# A minibinder against the loop and helix face of MntR

A tyrosine sits beside an arginine on a loop of MntR, the HTH-type transcriptional regulator from Bacillota. This loop marks one end of the site studied here, which continues over a strand and a helix to a histidine. Every structure and outcome below was computed, and none was measured.

Target sequence: MPTPSMEDYIEQIFILINKKGYARVSDIAEALSVHPSSVTKMVQKLDRDEYLVYERYRGLMLTSKGKKIGKRLVERHTLLEEFLRVIGVKEEHIYEDVEGIEHHLSWDSIDRIADLVDYFNEKPERAEALRALQQKPAE

Starting binder, 93 residues: KLTRKQRKRLRKLLKKTKKQFKRLGREFKKNGVSKDNFRDYFIWLVWSEYDFDDDDDDLTYDVLAKMADKFYDYLDDGGDVDDYEFDYDDILN

This is the structural model for those sequences.
């Protein structure tokens, strides 16, 4: 199973390949704010663990294993953003809050959060009721 | 910025990669590959083949990248792989 650092790389590589058609070491380094040497080392680890291969002319390519995990990680990130948005967290906090917690939740917890997001999205009055509870006495 | 010992070690590394480097250059000239792909693949090959047990991974990467970029530019300008001579002093400065 990938470590949190490995998950960040797989997720970002998946996003880059879907967005641009390729994932270059410099693109990954920029996206993750790390030196390109760190990217090369991690890519070699991911290659050894069969999450990706380095093809001579096409560059980095995710294996079926890497694609499945990458898709799952992007969906988890999107779900957690939706969850925080639905419960009323300010947009300006959402990205950093998701980045801070996403690697530390069990897949069981993710599934329950997905159920909760579905609950709120099914009927608008459910989110409205939550907003009413969040109203606090003024000074 | 390199220390004397770092320069000596890196020079040896660069010389060891020369043959692989020219082989890769011939393939890239034949097949038309981007500068970024050339750099990334070259460094990946060297990094998989040589063990760097010290804390200067960033310096080693930067030196290999400079070597790759200079060679690519030579080939992209129409240079012949067989005529290219690596200027290790230039790369390491």
């Amino acid at each position: 199973m990938p470590t949190p650092s490995m998950e960040d790389y797989i997720e970002q590589i998946f996003i880059l390949i879907n967005k641009k058609g390729y994932a270059r070491v410099s693109d990954i380094a920029e996206a993750l704010s790390v030196h390109p040497s760190s990217v090369t080392k991690m890519v070699q680890k991911l290659d050894r663990d069969e999450y990706l291969v380095y093809e001579r002319y096409r560059g980095l390519m995710l294996t079926s294993k890497g694609k499945k995990i990458g898709k799952r990680l992007v969906e988890r990130h999107t779900l957690l953003e939706e969850f925080l948005r639905v419960i009323g967290v300010k947009e300006e906090h959402i990205y950093e809050d998701v980045e801070g917690i996403e690697h530390h939740l069990s897949w069981d917890s993710i599934d329950r959060i997905a159920d909760l997001v579905d609950y709120f999205n099914e009927k608008p009055e459910r989110a409205e009721a939550l907003r009413a509870l969040q109203q606090k006495p003024a000074e | 910025k390199l220390t004397r010992k770092q320069r000596k070690r890196l020079r040896k590394l660069l010389k060891k990669t020369k043959k692989q480097f020219k082989r890769l250059g011939r393939e890239f000239k034949k097949n038309g590959v981007s500068k970024d792909n050339f750099r990334d693949y070259f460094i990946w090959l060297v990094w998989s083949e040589y063990d760097f047990d010290d804390d200067d991974d960033d310096l080693t990467y930067d030196v290999l990248a400079k070597m790759a970029d200079k060679f690519y530019d030579y080939l992209d300008d129409g240079g012949d792989v067989d005529d290219y001579e690596f200027d290790y002093d230039d790369i390491l400065n």

The binder's first helix faced the target's Arg56 and Tyr57, its second crossed the middle of the site, and its third met the target's His35 to Lys41. All mutations were made in the binder.

## Around the target's Val25, Arg56 and Tyr57

The first variant combined aspartate 40 to phenylalanine, serine 48 to threonine and aspartate 57 to glutamine. Predicted affinity decreased sharply. In the second helix, Phe40 packed against more of the target but gave up the aspartate's hydrogen bond to the Val25 backbone, while Thr48 bonded to the target's Gln44. In the third, Gln57 traded a salt bridge with the target's Lys41 for hydrogen bonds, and binder Asp54 took up the pairing. The lost backbone bond was a plausible cause, though no mutation was isolated.

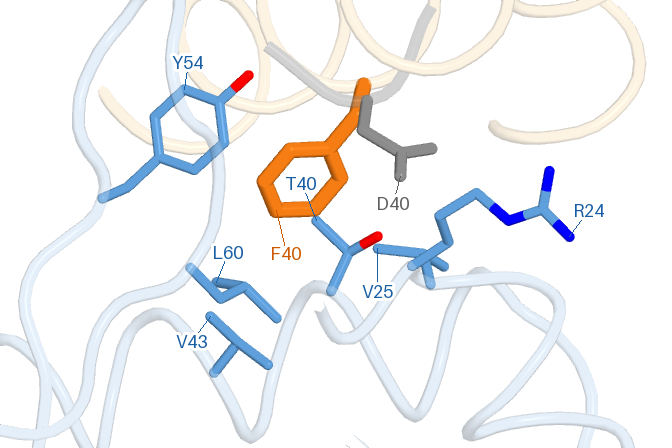
Aspartate 40 to phenylalanine near target Val25, Thr40, Tyr54 and Leu60, with the old side chain gray, the new one orange and target residues blue. In every panel, a dashed line is a polar contact in that particular model; the text follows the consensus of the predictions, so the two can differ.

Asparagine 37 to aspartate, in the second helix, was predicted to be neutral. A hydrogen bond to the target's Tyr57 backbone gave way to a salt bridge with its Arg24, apparently an even exchange.

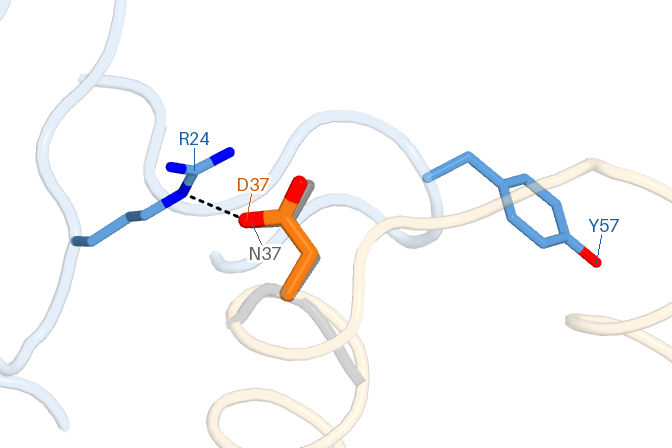
Asparagine 37 to aspartate, with target Arg24 and Tyr57.

Leucine 24 to histidine, phenylalanine 28 to leucine and asparagine 31 to serine together left predicted affinity about the same. Along the first helix, His24 only grazed the target's Arg56, Leu28 kept Arg56 but lost Tyr57, and Ser31 rested against Tyr57 without the former hydrogen bond. This edge seemed to tolerate lighter contact.

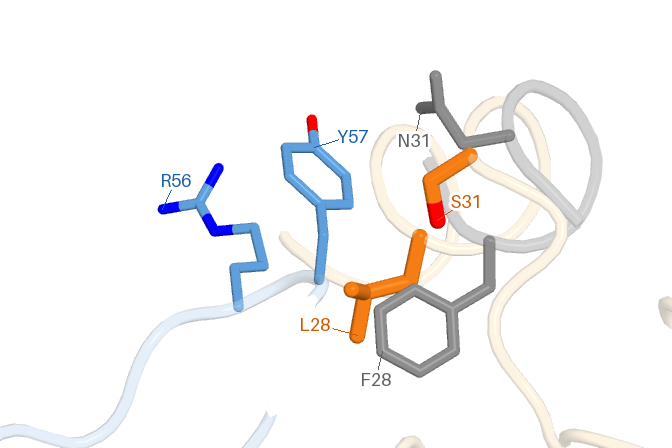
Phenylalanine 28 to leucine and asparagine 31 to serine, with target Arg56 and Tyr57.

Phenylalanine 28 to tryptophan was also predicted to be neutral. The larger ring made no lasting contact, suggesting that the phenylalanine's packing against the target's Arg56 and Tyr57 contributed little.

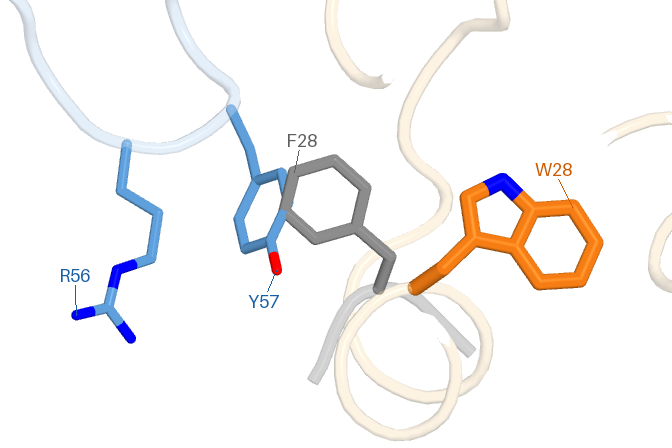
Phenylalanine 28 to tryptophan, with target Arg56 and Tyr57.

Aspartate 40 to arginine was predicted to be strongly deleterious, and no reliable complex emerged. A carboxylate can accept a hydrogen bond from a backbone NH, as Asp40 presumably did at the target's Val25. Arginine cannot, and it would also bring bulk and positive charge near the target's Arg24.

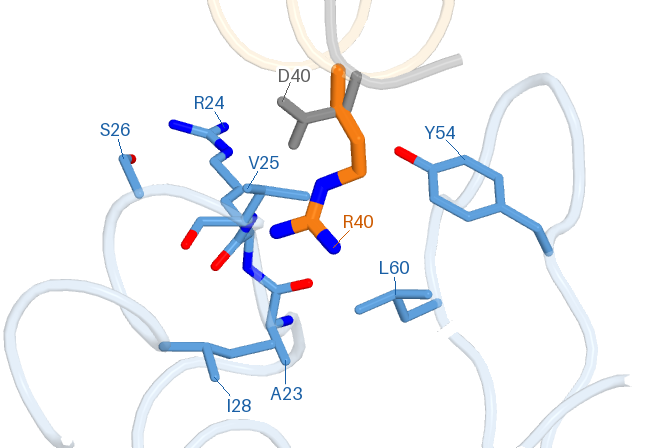
Aspartate 40 to arginine, laid onto the earlier design's pose near target Arg24, Val25 and Tyr54.

## The His35 patch and the middle of the site

Predicted affinity held steady with aspartate 58 to glutamate, in the third helix. The longer side chain still lay against the target's His35 but lost the hydrogen bond to Ser37, which therefore seemed dispensable.

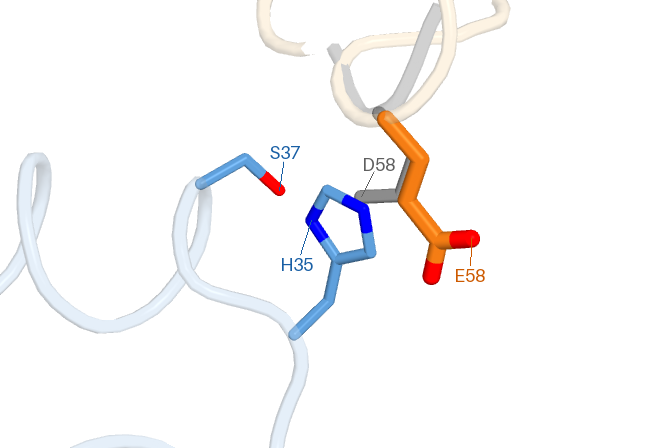
Aspartate 58 to glutamate, with target His35 and Ser37.

Aspartate 58 to asparagine was likewise predicted to be neutral. The amide hydrogen-bonded to both His35 and Ser37 of the target, so a negative charge appeared unnecessary here. The starting binder remained the best design so far.

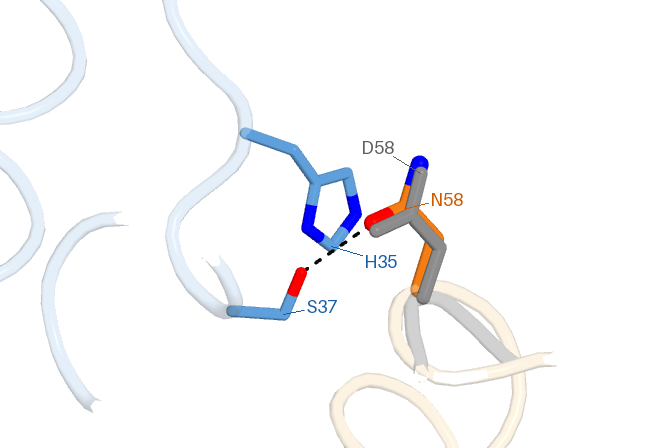
Aspartate 58 to asparagine, with target His35 and Ser37.

The next variant joined valine 33 to lysine, tryptophan 44 to tyrosine and aspartate 56 to glutamate. Predicted affinity increased, and all three were carried forward. In the second helix, Tyr44 kept the tryptophan's packing on the target's Val43, Gln44 and Tyr54, and replaced packing against Asp47 with a hydrogen bond. Lys33, in a loop, lay against the target's Tyr57 as valine had, and Glu56 made no steady contact. A hydroxyl suits a neighboring carboxylate, making Tyr44 the likeliest contributor, but it was not tested alone.

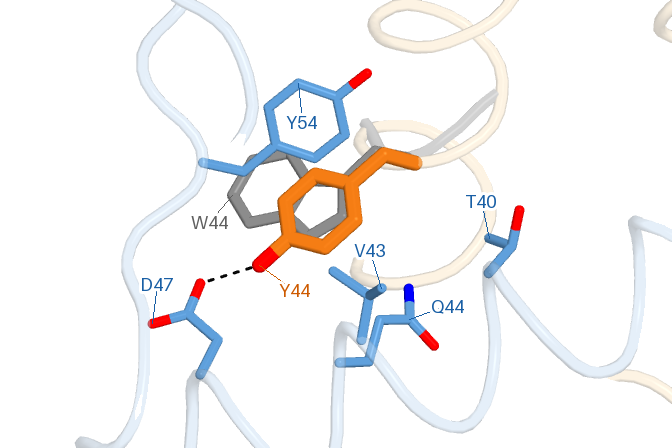
Tryptophan 44 to tyrosine, with target Val43, Gln44, Asp47 and Tyr54.

Glutamate 27 to tryptophan, asparagine 31 to phenylalanine and aspartate 58 to threonine were together predicted to be far more deleterious than the best design so far could absorb. Trp27 lost the salt bridge to the target's Arg56, while Phe31 packed on that loop without a hydrogen bond, and binder Phe28 and Lys33 lost their contacts there. Thr58 touched the target's His35 but no longer bonded to it or to Ser37. The combined loss of polar contacts may have been responsible.

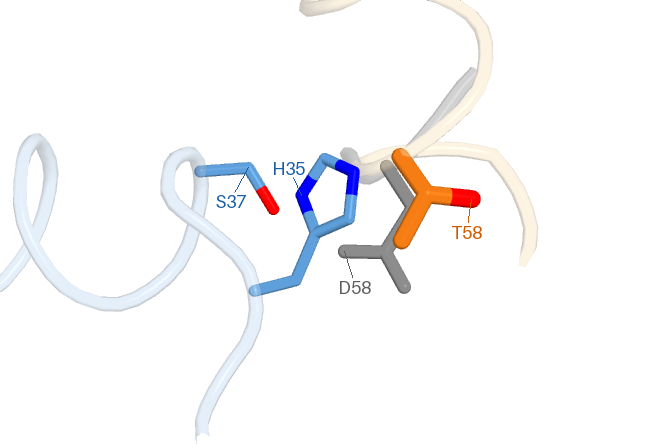
Aspartate 58 to threonine, with target His35 and Ser37.

With tyrosine 61 to aspartate, predicted affinity fell steeply and the binder could not be placed with confidence. The ring, in the third helix, had covered the target's His35, Pro36 and Ser37. Aromatic faces pack well against proline and histidine, and a short charged side chain probably could not replace that surface.

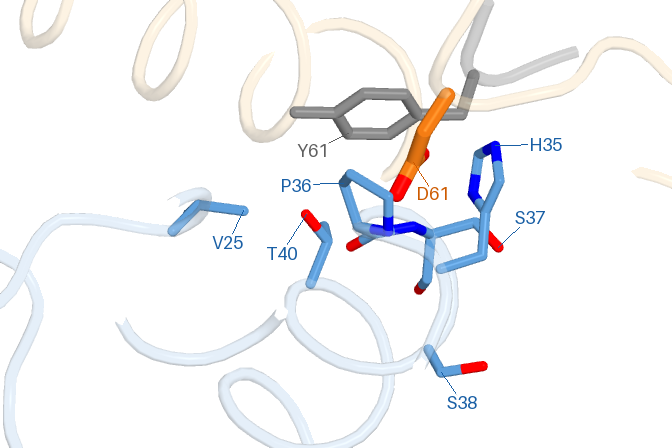
Tyrosine 61 to aspartate, laid onto the earlier design's pose near target His35, Pro36 and Ser37.

Aspartate 40 to tryptophan, tyrosine 41 to phenylalanine and tyrosine 61 to threonine made a combination predicted to be strongly deleterious. No dependable binding geometry was found. It removed both the carboxylate at the target's Val25 and the ring over Pro36, and either loss might have sufficed. The effect of removing the hydroxyl from binder Tyr41 could not be separated.

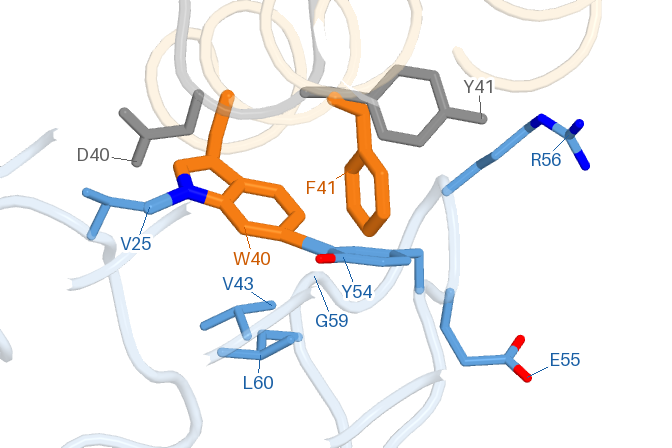
Tyrosine 41 to phenylalanine and aspartate 40 to tryptophan, with target Val25, Tyr54, Glu55 and Arg56.

Asparagine 31 to valine, serine 48 to threonine and aspartate 58 to tyrosine brought a large decrease in predicted affinity, leaving the binder's placement uncertain. Valine could not reproduce the hydrogen bond to the target's Tyr57, and tyrosine may have crowded His35 and Ser37. Binder Ser48 had only brushed the target's Gln44. These contacts did not identify a cause.

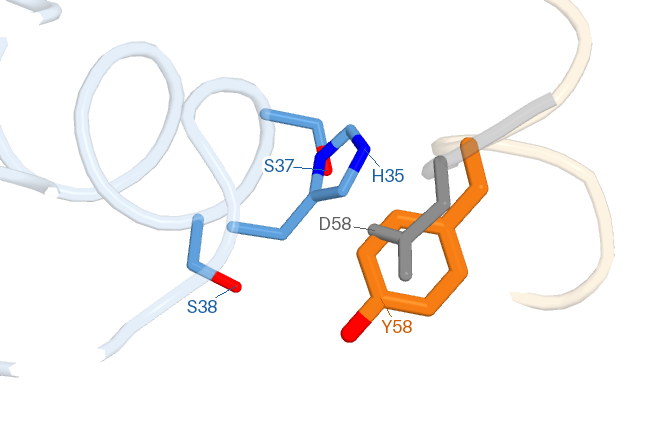
Aspartate 58 to tyrosine, with target His35, Ser37 and Ser38.

## Along the Tyr54 strand, its loop and the neighboring helix

Tyrosine 41 to glutamate, in the second helix, was predicted to be deleterious. Glu41 retained the backbone hydrogen bond and packing with the target's Tyr54 but no longer reached Glu55 or Arg56. Binder Phe28 also lost its contacts with that loop, and Asn31 its hydrogen bond, suggesting that the ring had helped seat the first helix.

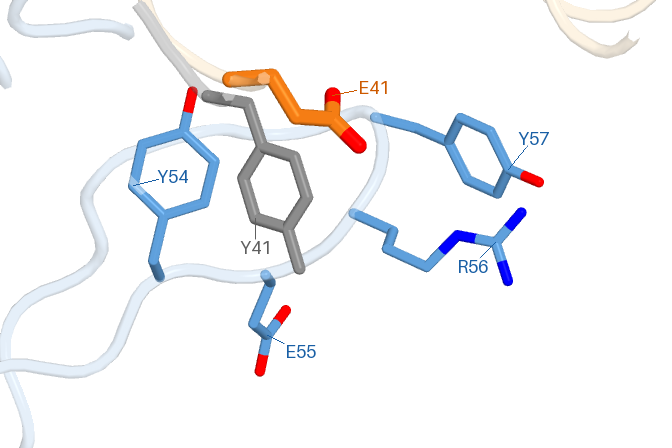
Tyrosine 41 to glutamate, with target Tyr54, Glu55, Arg56 and Tyr57.

Predicted affinity dropped sharply for glutamate 27 to valine, phenylalanine 28 to methionine and tyrosine 61 to leucine, and the modelled complex was unreliable. The variant removed both the charge partner of the target's Arg56 and the ring over Pro36. This fitted a need for an aromatic residue at binder position 61, without proving leucine inadequate alone.

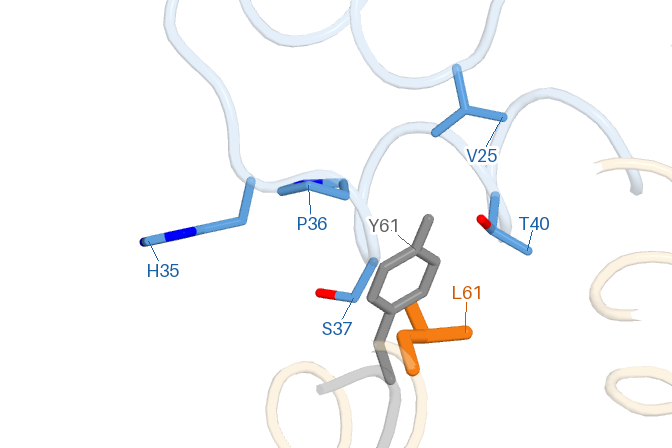
Tyrosine 61 to leucine, with target His35, Pro36 and Ser37.

Glutamate 27 to glutamine decreased predicted affinity. The salt bridge to the target's Arg56 became a hydrogen bond, binder Phe28 lost its packing on the loop, and Asn31 lost its bond to Tyr57. Since the two side chains are similar in size, the charge probably mattered.

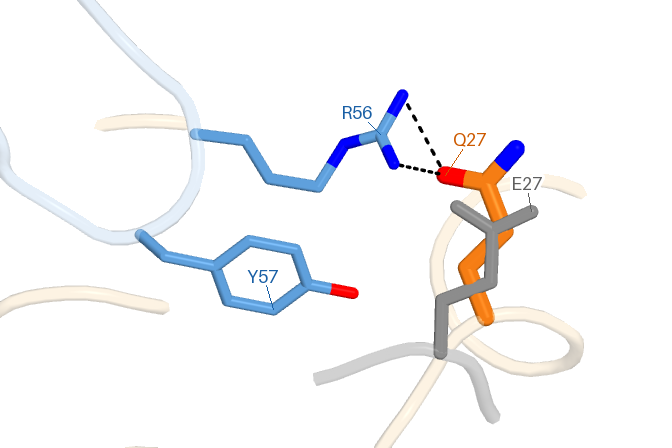
Glutamate 27 to glutamine, with target Arg56 and Tyr57.

Tryptophan 47 to phenylalanine, in the second helix, was predicted to be beneficial and was kept. Tryptophan had packed on the target's Thr40 and Gln44. Phe47 lay against Ser37, Thr40 and Lys41, with a backbone hydrogen bond to Gln44, and binder Ser48 gained a bond to Gln44 too. The smaller ring may have let the helices settle closer.

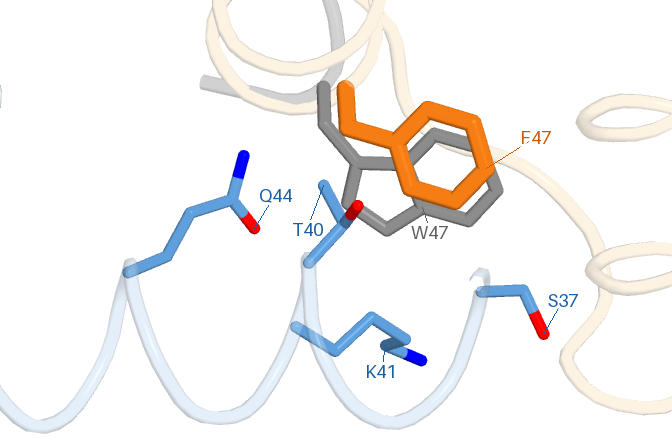
Tryptophan 47 to phenylalanine, with target Ser37, Thr40, Lys41 and Gln44.

## What the target wants

The best design overall carried Lys33, Tyr44, Phe47 and Glu56. Its modelled interface was confident and its predicted affinity exceeded that of the start.

Final binder: KLTRKQRKRLRKLLKKTKKQFKRLGREFKKNGKSKDNFRDYFIYLVFSEYDFDDDEDDLTYDVLAKMADKFYDYLDDGGDVDDYEFDYDDILN

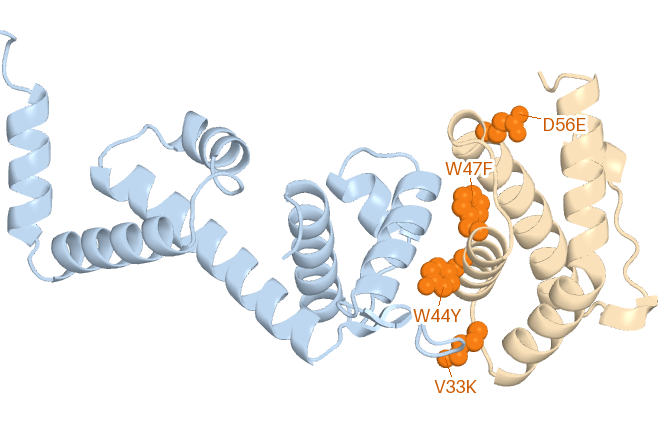
The final complex, with the target pale blue, the binder pale orange and side chains that differ from the start as orange spheres.

The predictions favored keeping binder Asp40 at the target's Val25 backbone, Tyr61 over its His35–Ser37 patch and Tyr41 along its Tyr54–Arg56 stretch. Against the target's central helix they preferred phenylalanine to tryptophan at binder position 47 and, less certainly, tyrosine at 44 to bond with the target's Asp47. They also favored a negative charge at binder position 27 near the target's Arg56, although that salt bridge did not persist in the final model.

Binder positions 28 and 37 tolerated some change, and 58 accepted aspartate, glutamate or asparagine. The predictions argued against bulky or positive side chains at binder position 40, and against replacing the rings at 41 and 61 with acids.